Biochemist: The site on this target, a protein kinase domain-containing protein from Cyclophyllidea, mixes nonpolar and aromatic side chains with glutamates, spread over helices and loops. How does a small helical binder cover such a surface without paying too much to strip water from its polar groups?

The target sequence is: MAAKVVPYYSSDEKEAVMNEVEIMCRLRHPRLIQLYDVFVQPDRITLIMELITGGELFERVIDDNFELDEATCEKFMRQILQGVEYIHSQHIVHLDLKPENILCLSRTGFKIKIIDFGLAREVTGGDLRVMFGTPEFVAPEVISFEPVTYATDMWSIGVVCYVL

The starting minibinder, 65 residues long, is: SSYSEAAAVFTVRYLVRQKLPGRRVSRRQLRELGRIFRYLFRQARSPEEFWREFDRALEEVLAEQ

Backbone model:
């Protein structure tokens, strides 16, 4: 098990962390990091999560000792898409898909997990607008403050595929 | 990191193509716009502020030879 300690300094910051917790509690899938328990303290929230030891996917693929070919790239991308398909089936958009949020489960295997639901939102009512995320991976509709959809995550996946 | 630069160039190339179809932009200009894009997105308090500042930067960078 791993612990993520999230300090907060305002009620707004606390509410943001609790939104992440709520979303993670709804999600259970082999391609997503699992939340096990939460401890709410006066100045921090501690998330007890699945331990993932393989590090960031991108760190592995840029390693000189790792042979990245099209078949291996496809294997990684297929798993990312499987995880995102599940998230979307739960009416959630991740909104922060990037290489740093895709970890390898173990040091030697090819299984991956999607992490960090801190920016995730439920798509209810179809008029969700946000102006946040990681600049180089955000979709055009985020930059333009237009309604986000499941396609918003697909743009970010496309950029991930491009840089991989 | 190198992938962040490549991703920023990818995004900015799309934005420039949407705003100025057919305009030729050098690799150096795209890298510069990419850096400016990353900065402005993080700093802007509103979409209107972002686009105002980005449009100004676009004009300035494209005026360079």

Structural biologist: It meets the site with three helices. Every structure and outcome here is computed, with each effect judged from a model's view of the interface and nothing measured in a lab. Each mutant is made from the running best and compared with it.

Biochemist: What does F10L do, in the binder's first helix?

Structural biologist: It is predicted to impair binding. F10 lies against the target's W155, V159 and Y162, whereas the leucine mutant cannot be placed reliably. Leucine is still nonpolar, so the patch may need the broad face of a ring. We keep F10.

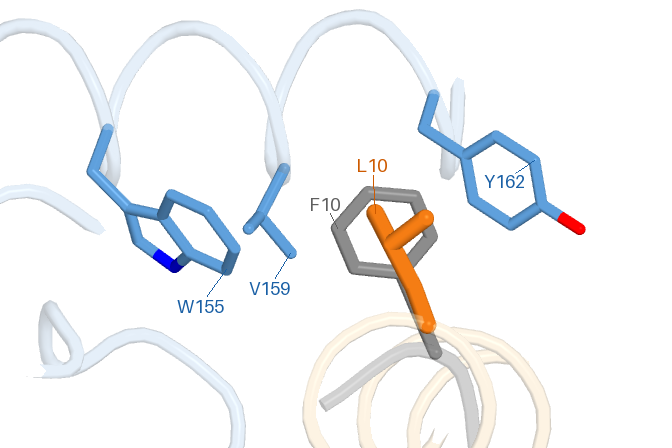
F10L beside the target's W155, V159 and Y162, with the old side chain gray, the new one orange and target residues blue. Here and below, any dashes link polar atoms that lie close in one sampled model; the text goes by what most predictions agree on, which may be fewer bonds.

Biochemist: And P47I, in the third helix?

Structural biologist: Predicted affinity decreases. The proline rests on the target's M131 and F145. With isoleucine there is no trustworthy pose, so I can only suggest that a bulkier, branched side chain fits poorly here. The starting design remains the running best.

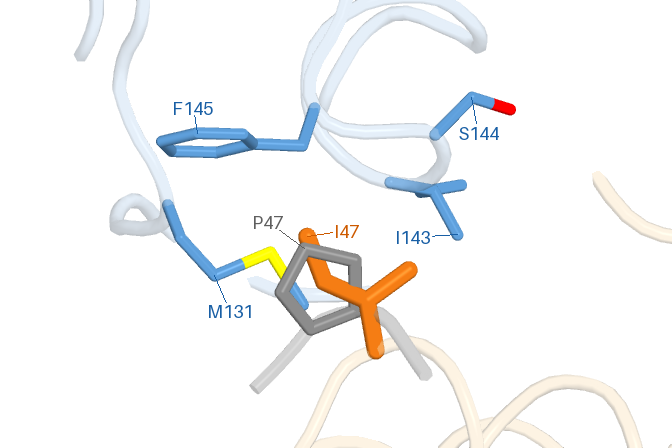
P47I with the target's M131, I143, S144 and F145.

Biochemist: How about F37M, in the second helix?

Structural biologist: That is predicted to be harmless, though no real gain. F37 touches the target's P135 and I143, and methionine keeps only P135. A flexible nonpolar chain seems an adequate substitute, but the change is not carried forward.

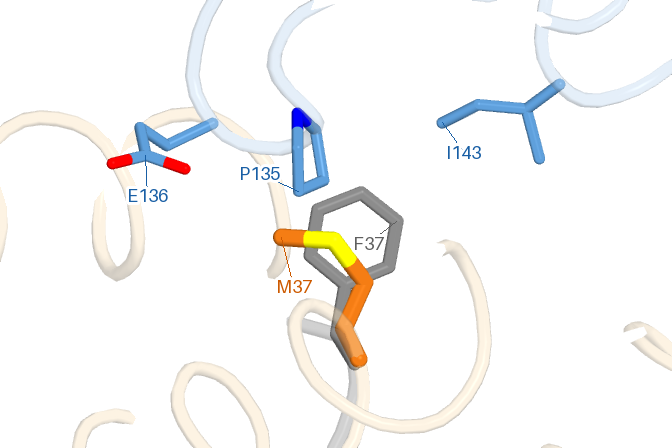
F37M near the target's P135, E136 and I143.

Biochemist: What about F37Y?

Structural biologist: This mutant outperforms the start in silico. Tyrosine keeps the contacts with P135 and I143 and adds a hydrogen bond to the backbone of P135. Elsewhere, the binder's S4 loses its hydrogen bond to the target's E136. The likely advantage is that the hydroxyl finds a partner while the ring still covers nonpolar surface. F37Y becomes the running best.

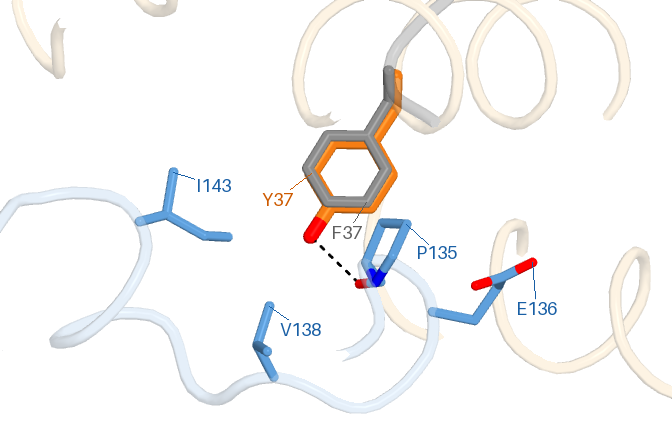
F37Y among the target's P135, E136, V138 and I143.

Biochemist: Back in the first helix, what happens with A7E?

Structural biologist: Predicted affinity decreases sharply. A7 sits against the target's E136 and F137, and the glutamate mutant has no dependable pose. A longer, negative side chain probably brings both crowding and repulsion from E136. Alanine stays.

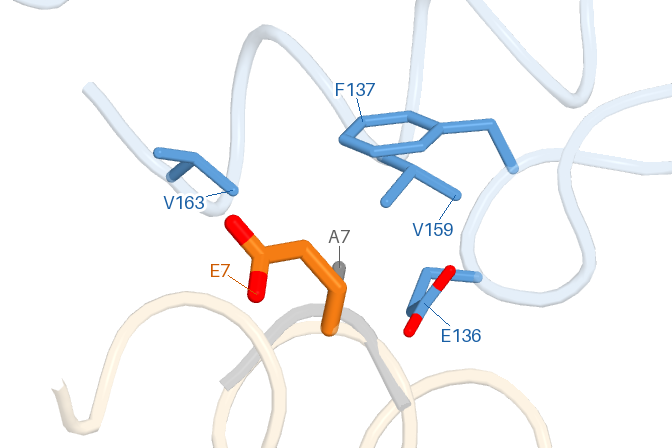
A7E with the target's E136, F137, V159 and V163.

Biochemist: What does P47S do?

Structural biologist: It is predicted to improve binding greatly. In the running best, the proline touches just the target's F145. Serine instead contacts S144 and hydrogen-bonds to the backbone of I143. Taken with the isoleucine result, this suggests that a small polar residue able to engage the backbone suits this spot better than nonpolar bulk. The running best is now F37Y/P47S.

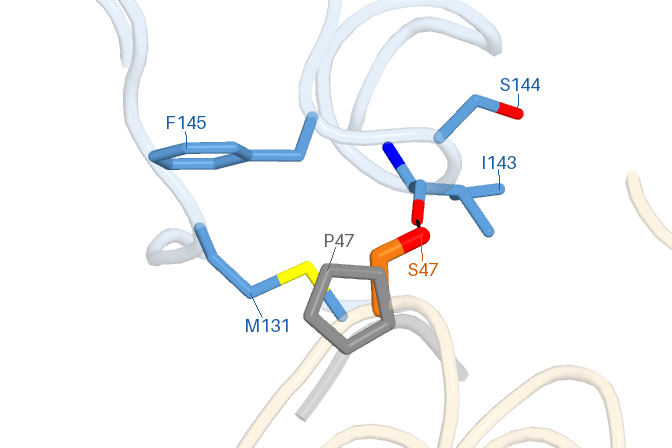
P47S beside the target's M131, I143, S144 and F145.

Biochemist: And A7G?

Structural biologist: It underperforms in silico. Where alanine nestles against E136 and F137, glycine only grazes the target's E136, V159 and V163. The binder's S4 and A6 pick up contacts with E136 and V163 respectively, apparently without compensating. The methyl group probably fills a small space, and glycine also tends to destabilize helices. We keep A7.

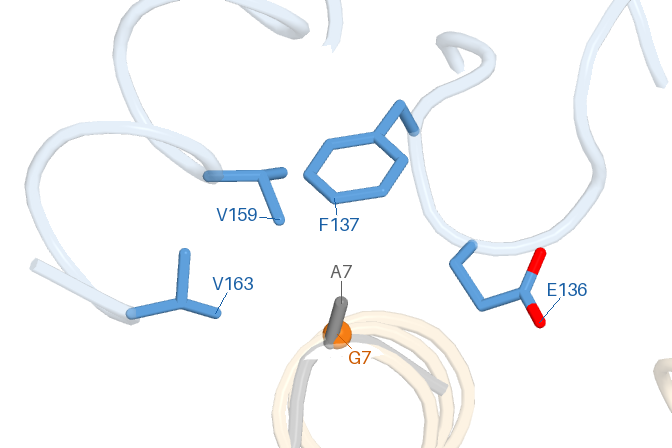
A7G near the target's E136, F137, V159 and V163.

Biochemist: What about its neighbor, with A8M?

Structural biologist: That is predicted to be very harmful. A8 scarcely reaches the target's E136, while methionine presses against it. The binder's F41 gains a contact with G133 but loses M131, its L15 loses I143, and its Y3 no longer hydrogen-bonds to E100. Such scattered losses suggest that the added bulk shifts how the whole binder sits. The change is dropped.

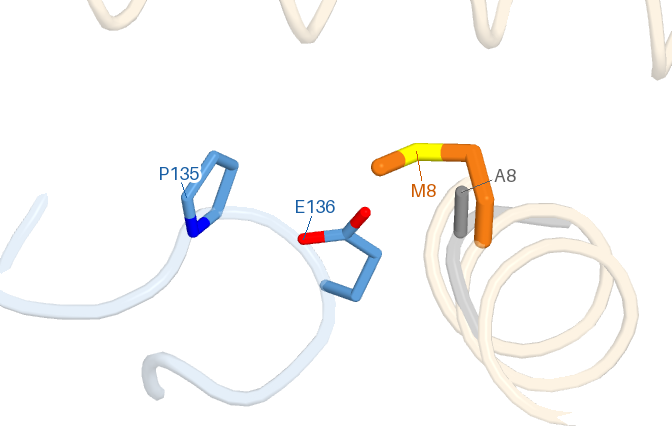
A8M with the target's P135 and E136.

Biochemist: How does A7E fare now that S47 is present?

Structural biologist: Again it is predicted to impair binding severely. Alanine's fit against E136 and F137 gives way to a complex that cannot be modelled with confidence. The serine evidently does not offset an acid here, and the running best is unchanged.

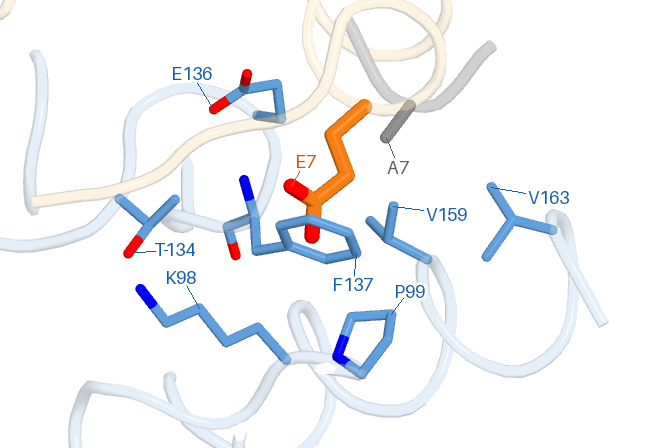
A7E laid onto the earlier design's pose, with the target's K98, P99, T134, E136, F137, V159 and V163.

Biochemist: In the second helix, what does F41V do?

Structural biologist: Predicted affinity decreases steeply. F41 is cradled by the target's M131, F132, P135, V138 and I143. The valine mutant yields no reliable pose, plausibly because so short a side chain cannot span that nonpolar pocket. F41 stays.

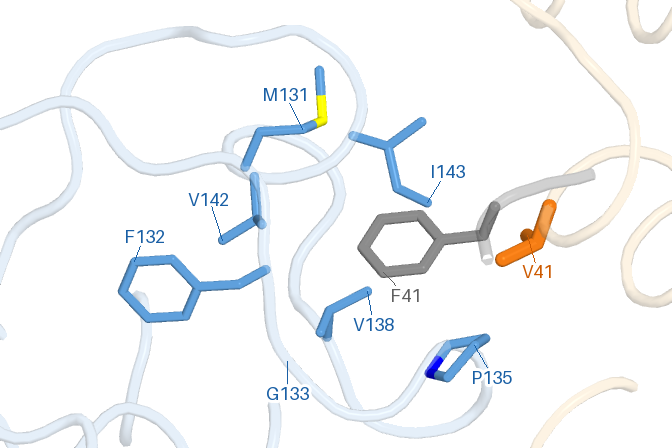
F41V among the target's M131, F132, G133, P135, V138, V142 and I143.

Biochemist: And F41E?

Structural biologist: It underperforms badly in silico. Its placement is also uncertain, so there are no new contacts to inspect. Glutamate would remove the ring and put a charge among nonpolar side chains, where shedding its water should be costly. It is not kept.

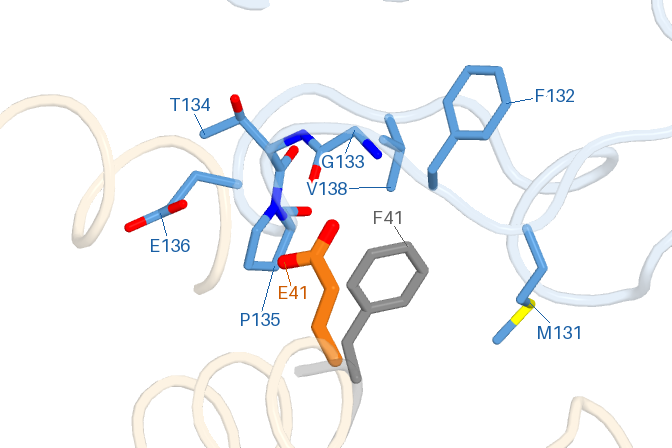
F41E laid onto the earlier design's pose, with the target's M131, F132, G133, T134, P135, E136 and V138.

Biochemist: What about F41W?

Structural biologist: This is predicted to be harmful, though less so than valine or glutamate. Tryptophan keeps all of phenylalanine's partners and adds a hydrogen bond to the backbone of the target's G133, while the binder's S47 gains one to the backbone of S144. Those contacts do not explain the decline. Perhaps the larger ring strains the fit. We keep phenylalanine.

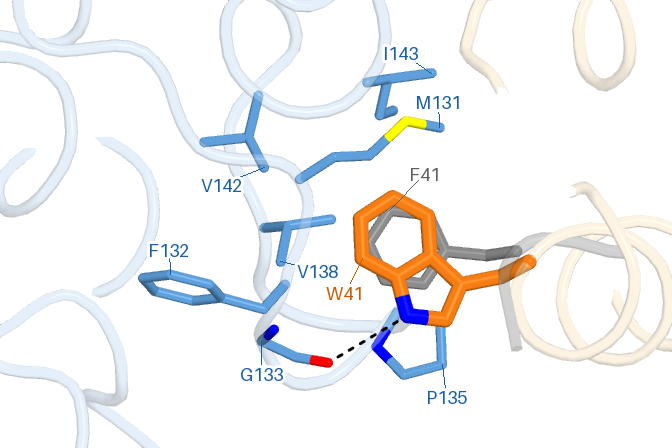
F41W among the target's M131, F132, G133, P135, V138, V142 and I143.

Biochemist: What happens with T11Q, in the first helix?

Structural biologist: Predicted affinity increases. Threonine hydrogen-bonds to the backbone of the target's E136. Glutamine lies along E136 and hydrogen-bonds instead to the backbone of P135 and V138, and to W155. Its longer reach and its amide, which can both donate and accept, probably let it tie the loop and the neighboring helix to the binder. The running best becomes T11Q/F37Y/P47S.

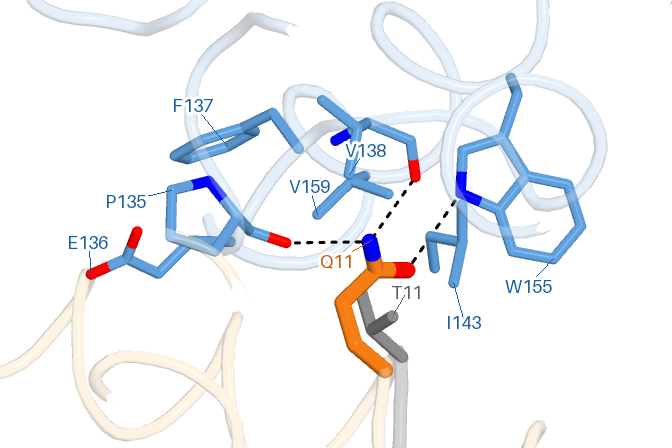
T11Q with the target's P135, E136, F137, V138, I143, W155 and V159.

Biochemist: And Y37H?

Structural biologist: It is predicted to impair binding substantially. Histidine only brushes P135 and I143 and lacks tyrosine's backbone hydrogen bond. The binder's Y14 also loses P140 and its L15 loses I143, although Q11 gains contact with W155 and a bond to the E136 backbone, and F41 reaches G133. Phenylalanine and methionine are tolerated earlier without a hydroxyl, so the missing bond is unlikely to be the whole reason. Histidine may be too short and polar to cover P135. Y37 stays.

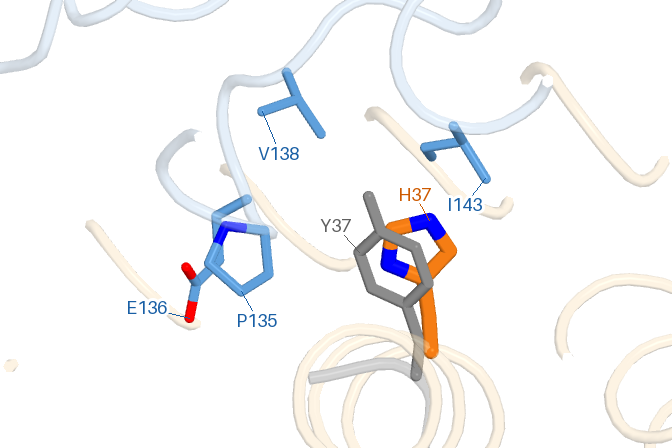
Y37H near the target's P135, E136, V138 and I143.

Biochemist: What does F10E do?

Structural biologist: The mutant underperforms in silico. In the running best, F10 touches the target's V159 and Y162, and glutamate retains only Y162. Since leucine also falls short, I infer that this patch favors an aromatic ring. F10 is retained.

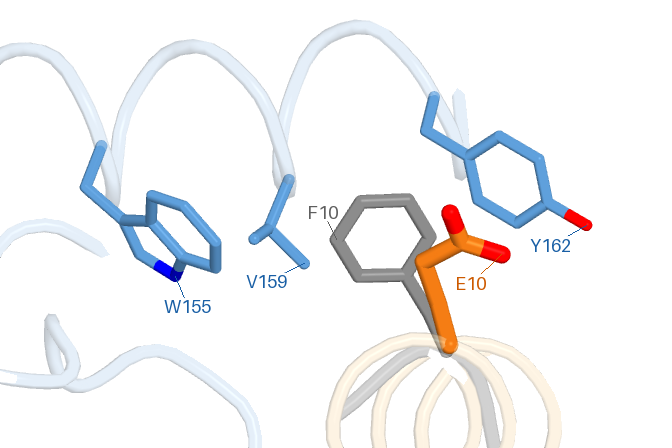
F10E beside the target's W155, V159 and Y162.

Biochemist: How about L15A, further along that helix?

Structural biologist: That change is predicted to be harmful. Leucine reaches the target's I143, whereas alanine makes no lasting contact with the target. Q11 gains a hydrogen bond to the E136 backbone and F41 a contact with G133, but these seem not to replace the lost nonpolar cover. We keep L15.

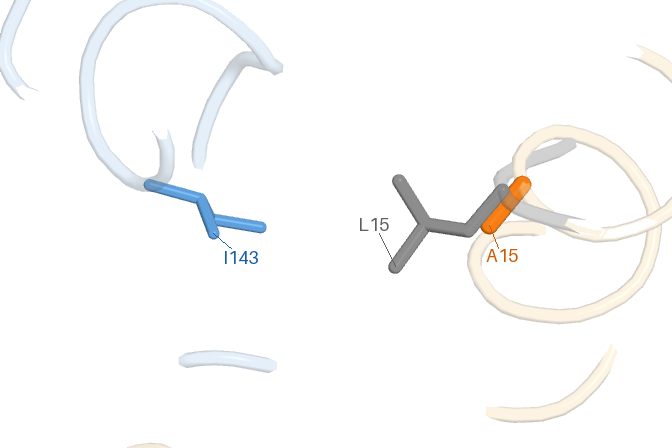
L15A with the target's I143.

Biochemist: Which design comes out best overall?

Structural biologist: T11Q/F37Y/P47S, which far outperforms the start in silico and has a confidently predicted interface.

Its sequence is: SSYSEAAAVFQVRYLVRQKLPGRRVSRRQLRELGRIYRYLFRQARSSEEFWREFDRALEEVLAEQ

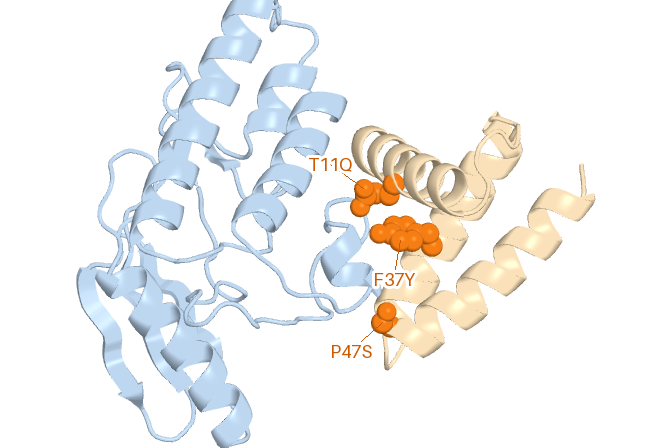
The whole final complex, with the target pale blue, the binder pale orange and the side chains that differ from the start as orange spheres.

Biochemist: So what does this target want from a binder?

Structural biologist: The predictions favor a well-fitted nonpolar core with neutral hydrogen-bonding groups placed against the target's backbone. On the binder, that means phenylalanine at 41 for the pocket running from M131 to I143, phenylalanine at 10 against V159 and Y162, and leucine at 15 on I143. The favored polar residues are glutamine at 11 for P135, V138 and W155, tyrosine at 37 for P135, and serine at 47 for I143.

The binder's Y3, Y14, R38, F50 and W51 also contribute contacts, including a salt bridge from R38 to the target's E136, but no mutant tests them.

The predictions favor alanine at 7 and 8, near E136. They disfavor glutamate at 7, 10 or 41, glycine at 7, methionine at 8, histidine at 37 and isoleucine at 47, as well as smaller side chains at 10, 15 or 41. Even tryptophan at 41, with its added hydrogen bonds, is predicted to bind less well, so extra contacts appear to help only when the side chain fits.